Target: DUF4102 domain-containing protein, from *Pseudomonas* (the sequence may be one domain of it): MRVGCVCSLTTKTVEKIIRAGLAGMTNDGDGLYLKVGRSGGASWIFRYKIAGKSRDMGLGGSPEVSLAKAREKAAEARSRSAHQS

Starting antibody Fv, heavy chain (H:) and light chain (L:), each numbered sequentially from its first residue: VH: QVQLVESGPEMRKPGESLKISCKTSGYSFTSYWIAWVRQLPGKGLQWMGIIFPGDSETRYHPSVQGHVTMSTDSSLTTAYLQWSSLKASDTGIYYCARPLRKYRPNSPLDSWGQGTLVTVSS VL: DIQLTQSPDSLAVSLGERATINCKSSQSLYDDDDGKNYLAWYQHKSGQPPKLLFFWAPTRASGVSDRFSGSGSGTDFTLTIDNLQAEDVALYYCQHTYTEVPNFGQGTKLEIK

The predicted pose of the binder on its target:
């Protein structure tokens, strides 16, 4: 099991990113990103590799899925991705 | 229960000032934008702008920019729309509304006030 | 700015029949980042505030009858009301939420024939 997580987002920064509505991706760490689309919609993304290729998995919308819940979902997805290698 | 309750009908003459209110309850006031939407006589709905409570970040439709001012009072969980100098063409019904989604500036409006009739005539 | 044009401006439909209201956008409302069309529908009855019916084009808001449906993508969208009831007499509006200026369409008046 991986020890620790470099987690840079906070509930305050998530709020500000969603309010800004600027398209882009913000890294929380360990494959978790907050994505804002071109129309301002926000969602959680887990980015991982399978066979050397990067893949993205949706974990639900933000802030409906909380930062804490998104981190839990990313950890579970990370464990499953490691099994597939 | 999410509620938005607007102030009562207003009658004014051109050039007079006016401030109307939208008292909110049943949700976290500081987590949602508040939109203002108007309906002028013989016209459809017109989105006027939004304000985020607490820090007063605002975005106005270009057609009302500089003519109206949006503000909030977080201690009263109340949003305001005001004119420093009304025009006869401001006559209409003014709605406040809360977006469906937290924080997001562009979102469908799922909770509405009952509307405030503003009449501006000589 | 994105403009929405509704058609028809007004229609009369017999009780129990189907009403169809169209909304055309000057630009695509599709966001390929999340696969959604940022189009909403509202019902506005006389003496009441507007009521949200649909968002993301076909997604039903809470408390909206299954006689109503939303459809379409890109620039062309449709609101359909099956088995028309007297209580459905209202103005209907589309709205986009794609940009910072989320304009409404001009509205469509629905009456009983």
């Amino acid at each position: 099991m991986r020890v620790g997580c470099v987690c840079s987002l906070t509930t305050k920064t998530v709020e500000k990113i969603i309010r800004a509505g600027l398209a882009g991706m913000t890294n929380d760490g360990d494959g978790l990103y907050l994505k804002v689309g071109r129309s301002g919609g926000a969602s959680w993304i887990f980015r991982y590799k399978i066979a050397g290729k990067s893949r993205d998995m949706g974990l639900g919308g933000s802030p409906e899925v909380s930062l804490a819940k998104a981190r839990e979902k990313a950890a579970e997805a990370r464990s499953r991705s490691a099994h597939q290698s | 229960q999410v509620q938005l309750v607007e102030s009562g009908p207003e009658m004014r003459k051109p050039g007079e000032s006016l401030k109307i209110s939208c008292k909110t309850s049943g949700y976290s006031f500081t987590s949602y934008w508040i939109a203002w939407v108007r309906q002028l006589p013989g016209k459809g709905l017109q989105w006027m702008g939004i304000i985020f409570p607490g820090d007063s970040e605002t975005r106005y439709h270009p057609s009302v920019q500089g003519h109206v001012t949006m503000s909030t009072d977080s201690s009263l969980t109340t949003a305001y729309l005001q004119w420093s100098s009304l025009k006869a063409s401001d006559t209409g019904i003014y709605y406040c509304a809360r977006p469906l989604r937290k924080y997001r500036p562009n979102s469908p409006l799922d909770s509405w006030g009952q509307g405030t009739l503003v009449t501006v005539s000589s | 700015d994105i403009q929405l044009t509704q058609s028809p401006d007004s229609l009369a439909v017999s009780l129990g029949e189907r009403a169809t209201i169209n909304c055309k956008s000057s630009q695509s409302l599709y966001d390929d980042d999340d696969g959604k069309n940022y189009l909403a529908w509202y019902q506005h009855k006389s003496g009441q505030p507007p009521k949200l019916l649909f968002f993301w084009a076909p997604t039903r808001a809470s408390g909206v009858s299954d006689r109503f449906s939303g459809s379409g993508s890109g620039t062309d969208f449709t609101l359909t009301i099956d088995n028309l009831q007297a209580e459905d007499v209202a103005l209907y509006y589309c709205q986009h939420t794609y940009t910072e200026v989320p304009n409404f369409g001009q509205g469509t008046k629905l009456e009983i024939k």

Every structure and every binding outcome here is a computer estimate, the outcomes being inferred from predicted interfaces; none of it has been measured.

## Variant 1: H:Arg59→Ser

We begin in CDR-H2, with a long, positively charged side chain replaced by a short polar one. Predicted affinity falls sharply, and the starting design remains the incumbent. In that design, the side chain of H:Arg59 hydrogen-bonds to the backbone of the target's Arg19, on a helix. With serine, the model settles on no reliable pose, so no replacement contact can be read. Serine is polar too, but probably too short to reach the same partner.

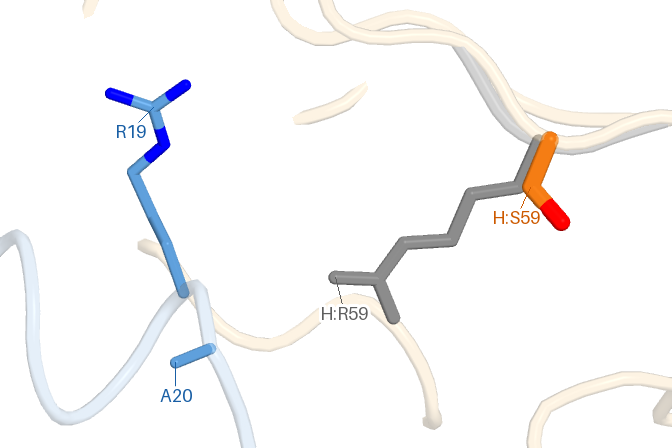
H:Arg59→Ser in close-up, laid onto the earlier design's pose, with the old side chain gray, the new one orange and the target's Arg19 and Ala20 blue. Here and below, any dashes link polar atoms that lie close in one sampled model; the text follows the consensus of the predictions, so the two can differ.

## Variant 2: H:Glu57→Asp

This substitution keeps the negative charge and shortens the side chain by one carbon. Predicted binding is much reduced, and the incumbent stays. H:Glu57, also in CDR-H2, forms a salt bridge with the target's Arg19. The aspartate version has no dependable modelled pose, so we cannot say whether the salt bridge survives. The likely lesson is that charge alone is not enough here, and that length matters as well.

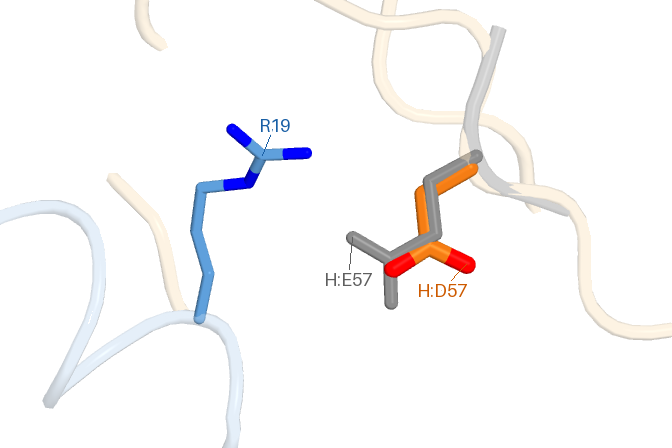
H:Glu57→Asp in close-up, laid onto the earlier design's pose, with the target's Arg19.

## Variant 3: H:Arg104→Leu + L:Tyr38→Leu

Two leucines go in together, one in CDR-H3 and one in CDR-L1. Predicted affinity falls, though less steeply than in the first two variants, and the incumbent is kept. Before the change, the side chain of H:Arg104 hydrogen-bonds to the backbone of the target's Ser39 and packs against Gly41, while L:Tyr38 packs against Ser39. The new pose is too uncertain to interpret. Leucine cannot hydrogen-bond through its side chain, which may explain part of the loss, but the two effects cannot be separated.

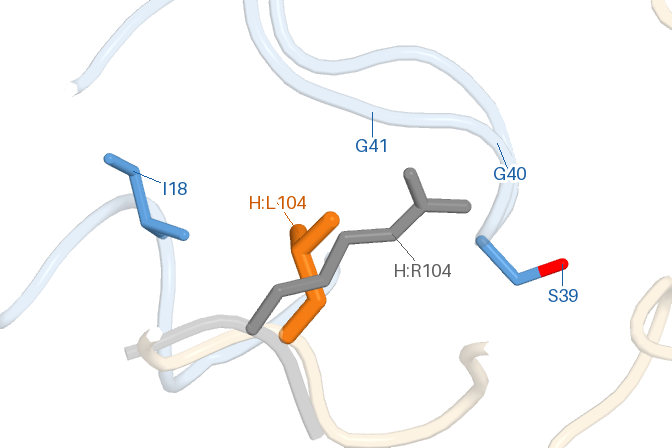
H:Arg104→Leu in close-up, with the target's Ile18, Ser39, Gly40 and Gly41.

## Variant 4: H:Tyr103→Asp

Here an aromatic side chain in CDR-H3 gives way to a small acid. Predicted binding drops by a large margin, and the incumbent holds. H:Tyr103 packs against three target residues: Glu15 and Ile18 on the helix, and Pro63 in a loop. No trustworthy pose emerges for the aspartate. A plausible reason is that a small charged group covers Ile18 and Pro63 poorly and brings negative charge close to Glu15.

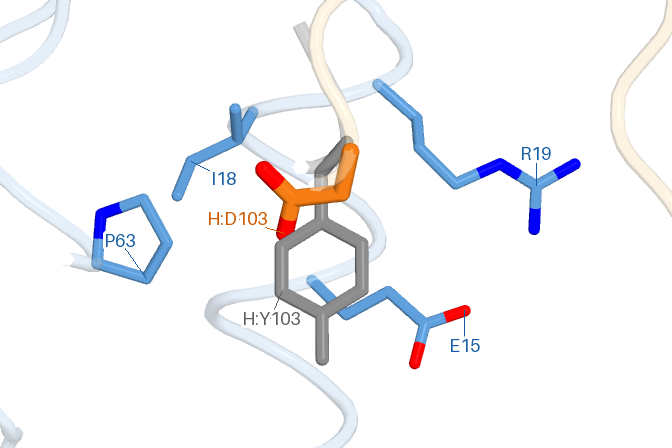
H:Tyr103→Asp in close-up, laid onto the earlier design's pose, with the target's Glu15, Ile18, Arg19 and Pro63.

## Variant 5: H:Phe52→Glu

Back in CDR-H2, an acid replaces a phenylalanine that faces the target's Arg19. An extra negative charge beside an arginine sounds attractive, yet predicted affinity falls heavily and the incumbent is unchanged. H:Phe52 packs on Arg19, which H:Asp55 and H:Glu57 already engage through salt bridges. The glutamate has no well-defined modelled position. Perhaps a third acid adds little there, while the aromatic packing is lost.

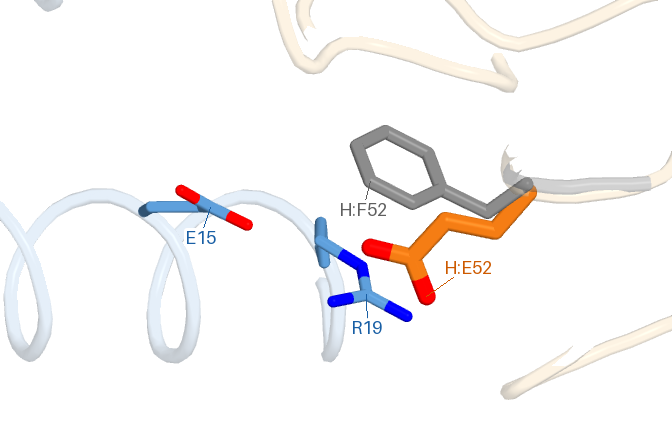
H:Phe52→Glu in close-up, laid onto the earlier design's pose, with the target's Glu15 and Arg19.

## Variant 6: H:Phe52→Asp + H:Glu57→Gln

This pair moves the negative charge from position 57 to position 52. Predicted binding is far weaker, and the incumbent stays in place. Originally, H:Phe52 packs on the target's Arg19 and H:Glu57 forms a salt bridge with it. Neither new side chain has a confidently modelled contact. Glutamine is about as long as glutamate but uncharged, so losing the charge at 57 may hurt, as may losing the aromatic ring at 52; the pair does not tell us how much each contributes.

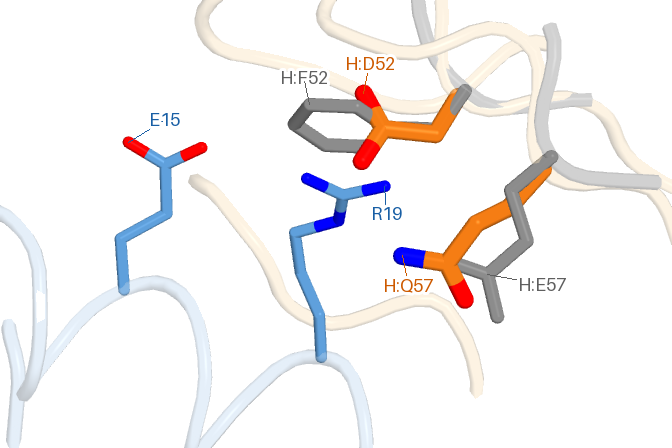
H:Phe52→Asp and H:Glu57→Gln in close-up, laid onto the earlier design's pose, with the target's Glu15 and Arg19.

## Variant 7: H:Asp55→Glu

The third CDR-H2 residue facing Arg19 now grows by one carbon and keeps its charge. Predicted affinity falls, clearly but not drastically, so the incumbent is retained. H:Asp55 begins in a salt bridge with the target's Arg19; for glutamate, the model offers no firm placement. Set beside H:Glu57→Asp, this suggests that the two acids are not interchangeable: the shorter one is favored at 55 and the longer one at 57.

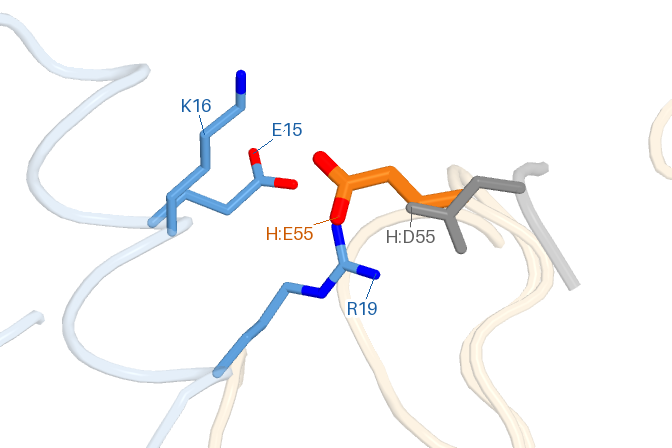
H:Asp55→Glu in close-up, laid onto the earlier design's pose, with the target's Glu15, Lys16 and Arg19.

## Variant 8: H:Tyr103→Glu

We return to the CDR-H3 tyrosine, this time with a longer acid than aspartate. Predicted binding is again much reduced, and the incumbent does not change. The contacts at stake are the same: packing against the target's Glu15, Ile18 and Pro63. Once more, the variant's pose is unreliable. The extra length does not rescue the acid, which fits the idea that this spot favors an aromatic surface over negative charge.

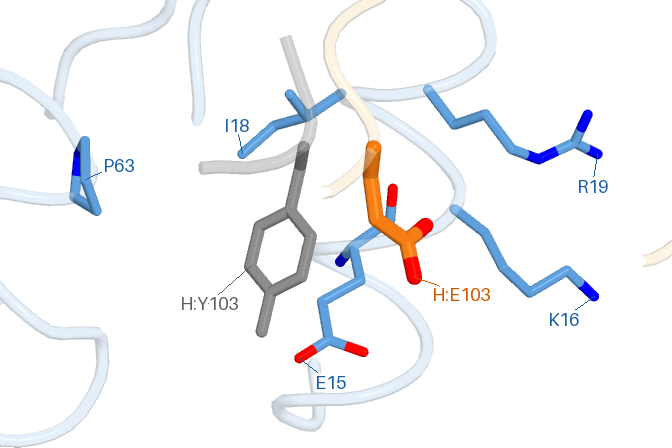
H:Tyr103→Glu in close-up, with the target's Glu15, Lys16, Ile18, Arg19 and Pro63.

## Variant 9: H:Asn106→Arg

This CDR-H3 substitution exchanges a short polar side chain for a long, positively charged one. Predicted affinity rises, and the variant becomes the new incumbent. H:Asn106 makes no steady contact with the target. H:Arg106 hydrogen-bonds through its side chain to the backbone of the target's Gly21 and Ser39, both in loops. The added reach probably turns an idle position into a working one.

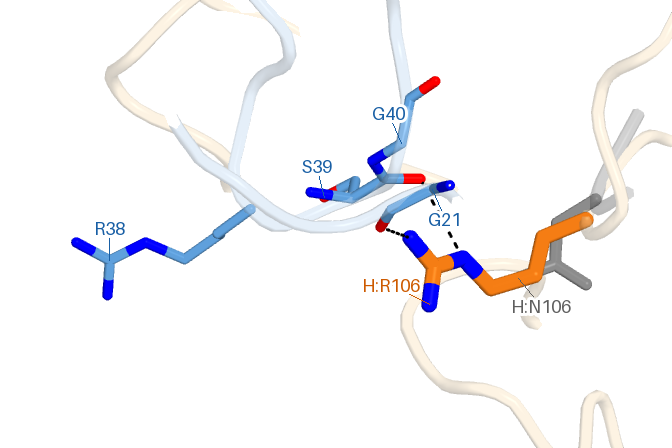
H:Asn106→Arg in close-up, with the target's Gly21, Arg38, Ser39 and Gly40.

## Variant 10: H:Phe52→Tyr + H:Arg104→Gly

On the H:Arg106 background, one substitution adds a hydroxyl and the other removes a whole side chain. Predicted binding is reduced, and the incumbent stands. H:Tyr52 keeps the packing on the target's Arg19 and gains a hydrogen bond to Glu15, while L:Tyr38 gains one to Ser39. H:Arg104, however, had packed on Gly41, and H:Gly104 makes only marginal contact with Ile18. The missing side chain may outweigh the new hydrogen bonds, although the pair leaves this unproven.

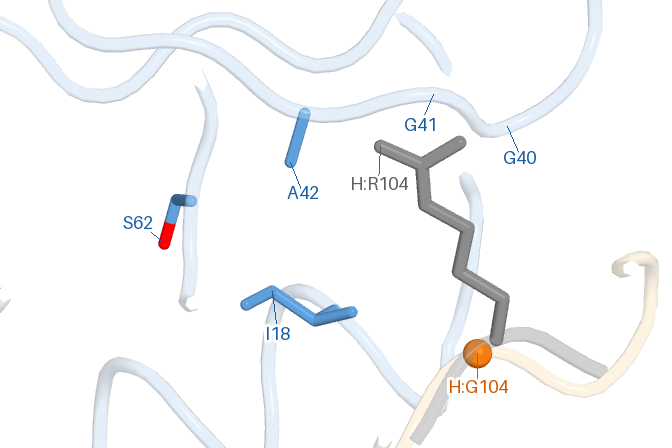
H:Arg104→Gly in close-up, with the target's Ile18, Gly40, Gly41, Ala42 and Ser62.

## Variant 11: L:Asp31→Thr

In CDR-L1, an acid becomes a small, neutral, polar residue. Predicted affinity is essentially unchanged, and the incumbent is not replaced. L:Asp31 packs on the target's Arg38 and Ser39 and hydrogen-bonds to the backbone of both, as well as to the Ser39 side chain. L:Thr31 shows a single hydrogen bond, to Arg38. Fewer contacts at no predicted cost suggests that this acid is dispensable, perhaps because L:Asp32 and L:Asp33 supply negative charge nearby.

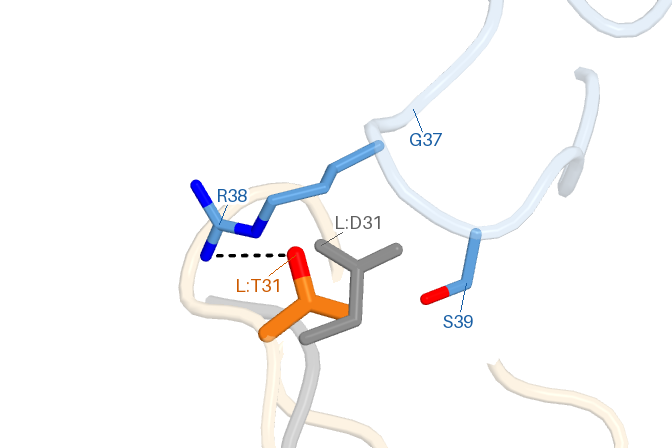
L:Asp31→Thr in close-up, with the target's Gly37, Arg38 and Ser39.

## Variant 12: H:Phe52→Tyr + H:Arg106→Phe

The tyrosine at 52 comes back, now joined by an aromatic residue in place of H:Arg106. Predicted binding is drastically reduced, and the incumbent remains. Beforehand, H:Phe52 packs on the target's Arg19, and H:Arg106 hydrogen-bonds to the backbone of Gly21 and Ser39. The variant yields no pose worth interpreting. Phenylalanine has no polar group to replace the arginine's hydrogen bonds, a likely contributor, but the share due to H:Tyr52 is unknown.

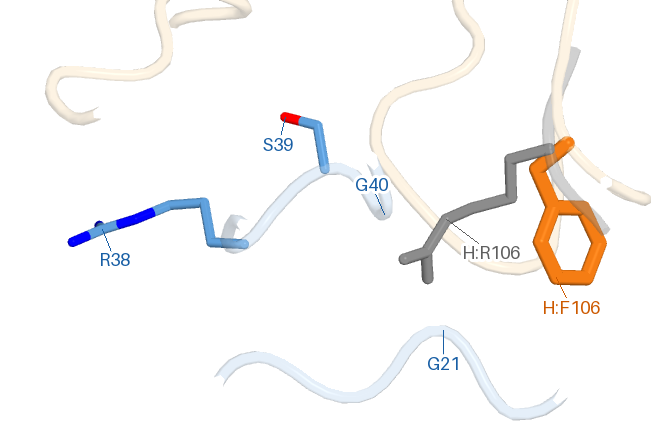
H:Arg106→Phe in close-up, laid onto the earlier design's pose, with the target's Gly21, Arg38, Ser39 and Gly40.

## Variant 13: L:Asp31→Thr + L:Tyr98→Phe

The CDR-L1 threonine returns with a partner in CDR-L3, where tyrosine loses its hydroxyl. Predicted affinity rises, and both substitutions enter the incumbent. L:Thr31 again hydrogen-bonds to the target's Arg38. L:Tyr98 had packed on Arg38 and Ser39; L:Phe98 packs on Ser39 and hydrogen-bonds to it through its own backbone. H:Arg106 also packs on Ser39 now. Since threonine alone left the prediction level, the gain points to L:Phe98, or to the two acting together.

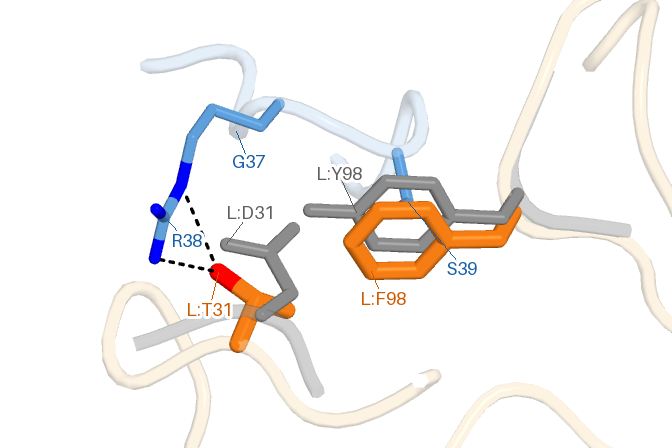
L:Asp31→Thr and L:Tyr98→Phe in close-up, with the target's Gly37, Arg38 and Ser39.

## Variant 14: H:Arg106→Asn

This substitution restores the original asparagine within the updated design. Predicted affinity falls steeply, so H:Arg106 stays. The arginine's side chain hydrogen-bonds to the backbone of the target's Gly21 and packs on Ser39; the asparagine version has no reliable pose. Asparagine is polar but short and uncharged, so the result agrees with the earlier gain from H:Asn106→Arg.

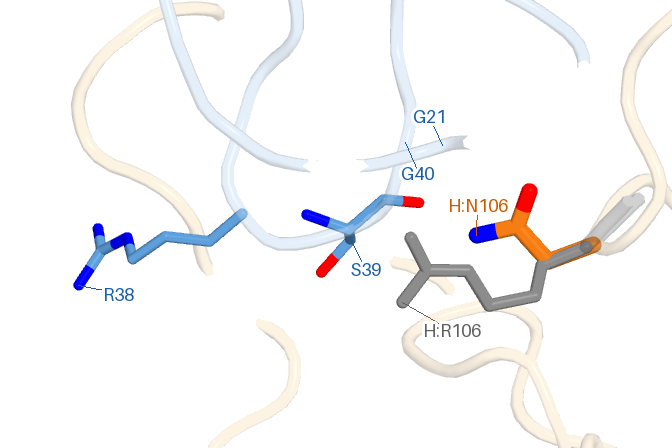
H:Arg106→Asn in close-up, laid onto the earlier design's pose, with the target's Gly21, Arg38, Ser39 and Gly40.

## Variant 15: H:Arg59→Leu + H:Arg104→Met

Two arginines become hydrophobic residues. Predicted binding is severely reduced, and the incumbent is kept. H:Arg59 had hydrogen-bonded to the backbone of the target's Arg19 and Ala20; H:Leu59 makes no steady contact. H:Met104 packs on Ile18 as well as Gly41, and H:Arg101 gains a hydrogen bond to the backbone of Ser62, but H:Arg106 no longer packs on Ser39. Losing the polar reach of H:Arg59 is a reasonable suspect, though methionine's effect is not isolated.

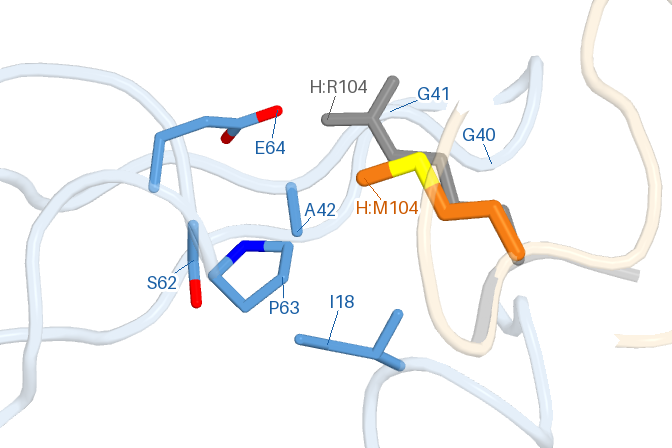
H:Arg104→Met in close-up, with the target's Ile18, Gly40, Gly41, Ala42, Ser62, Pro63 and Glu64.

## Variant 16: H:Arg106→Glu

Now the charge at 106 is reversed. Predicted affinity drops far below the incumbent's, and the arginine is retained. It had been hydrogen-bonding to the backbone of the target's Gly21 and packing on Ser39, whereas the glutamate has no confidently modelled contact. Glutamate is polar and fairly long, so the arginine's positive charge probably matters too.

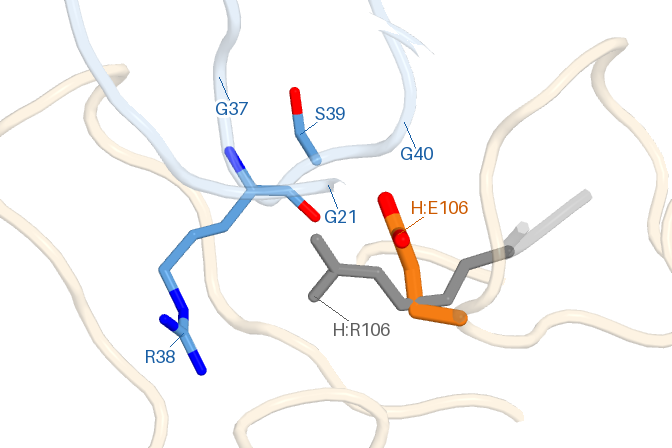
H:Arg106→Glu in close-up, with the target's Gly21, Gly37, Arg38, Ser39 and Gly40.

## Variant 17: H:Arg101→Tyr + H:Pro105→Tyr

Two tyrosines enter CDR-H3. Predicted binding is improved, and both are carried forward. The contacts do not explain why. H:Arg101 gives up a salt bridge with the target's Glu64, leaving H:Tyr101 with a slight touch there. H:Pro105 had packed on Arg19, while H:Tyr105 only grazes Arg19 and Ala20. Even the hydrogen bond from H:Arg59 to the Arg19 backbone disappears. Neither tyrosine can be credited separately.

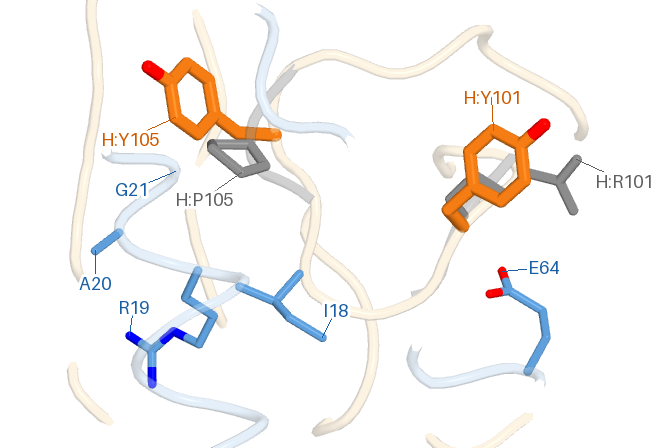
H:Arg101→Tyr and H:Pro105→Tyr in close-up, with the target's Ile18, Arg19, Ala20, Gly21 and Glu64.

## Variant 18: L:Tyr38→Thr

In CDR-L1, a large aromatic residue becomes a small polar one. Predicted affinity rises, and the threonine joins the incumbent. L:Thr38 still packs on the target's Ser39. Meanwhile, H:Arg104 gains hydrogen bonds to both the backbone and side chain of Ser39, plus packing on Gly40. H:Arg106 stops packing on Ser39, and L:Phe98 loses its backbone hydrogen bond there. Possibly the smaller side chain leaves H:Arg104 more room.

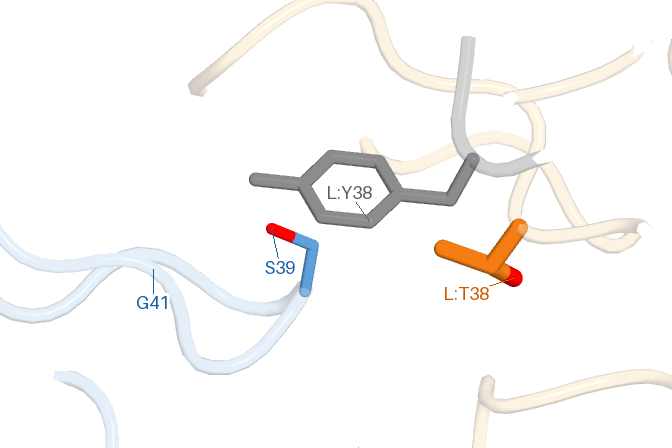
L:Tyr38→Thr in close-up, with the target's Ser39 and Gly41.

## The final design

The last incumbent is the overall best, with predicted affinity far above the starting design's. It carries H:Arg101→Tyr, H:Pro105→Tyr, H:Asn106→Arg, L:Asp31→Thr, L:Tyr38→Thr and L:Tyr98→Phe.

Final design, heavy and light chains: VH: QVQLVESGPEMRKPGESLKISCKTSGYSFTSYWIAWVRQLPGKGLQWMGIIFPGDSETRYHPSVQGHVTMSTDSSLTTAYLQWSSLKASDTGIYYCARPLYKYRYRSPLDSWGQGTLVTVSS VL: DIQLTQSPDSLAVSLGERATINCKSSQSLYTDDDGKNTLAWYQHKSGQPPKLLFFWAPTRASGVSDRFSGSGSGTDFTLTIDNLQAEDVALYYCQHTFTEVPNFGQGTKLEIK

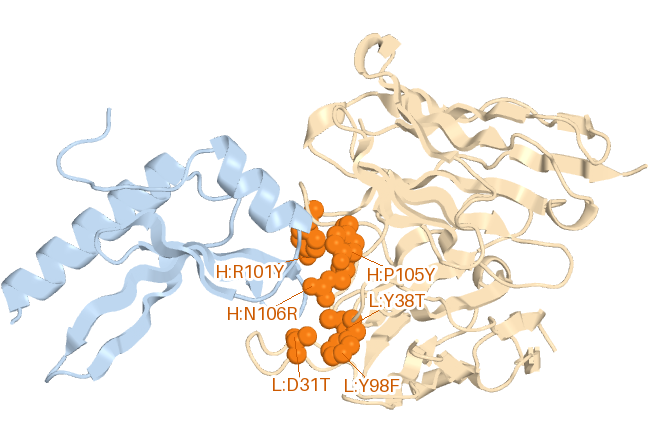
The whole final complex, with the target pale blue, the binder pale orange and the side chains that differ from the start shown as orange spheres.

## What this target wants from a binder

The predictions favor a CDR-H2 built around the target's Arg19: an aromatic residue at H:52, aspartate at H:55 and glutamate at H:57. Acids at H:52 look unfavorable, although one was tested only in a pair; tyrosine there remains unresolved. H:Arg59 is worth keeping, since serine alone is costly, even though its hydrogen bond is absent from the final interface.

In CDR-H3, H:Tyr103 suits the surface formed by Glu15, Ile18 and Pro63, where acids do badly. H:Arg106 has the strongest support: its arrival helps, and reverting it or reversing its charge hurts. H:Arg104 appears valuable for reaching Ser39, but every replacement came with a second substitution. Tyrosines at H:101 and H:105 are favored as a pair, for reasons the contacts do not reveal.

On the light chain, L:Asp32 and L:Asp33 face the target's Arg38 and stay untested. Threonine is tolerated at L:31 and favored at L:38, while phenylalanine at L:98 looks helpful alongside L:Thr31. Around Ser39, then, the predictions favor modest light-chain side chains that accompany long heavy-chain arginines.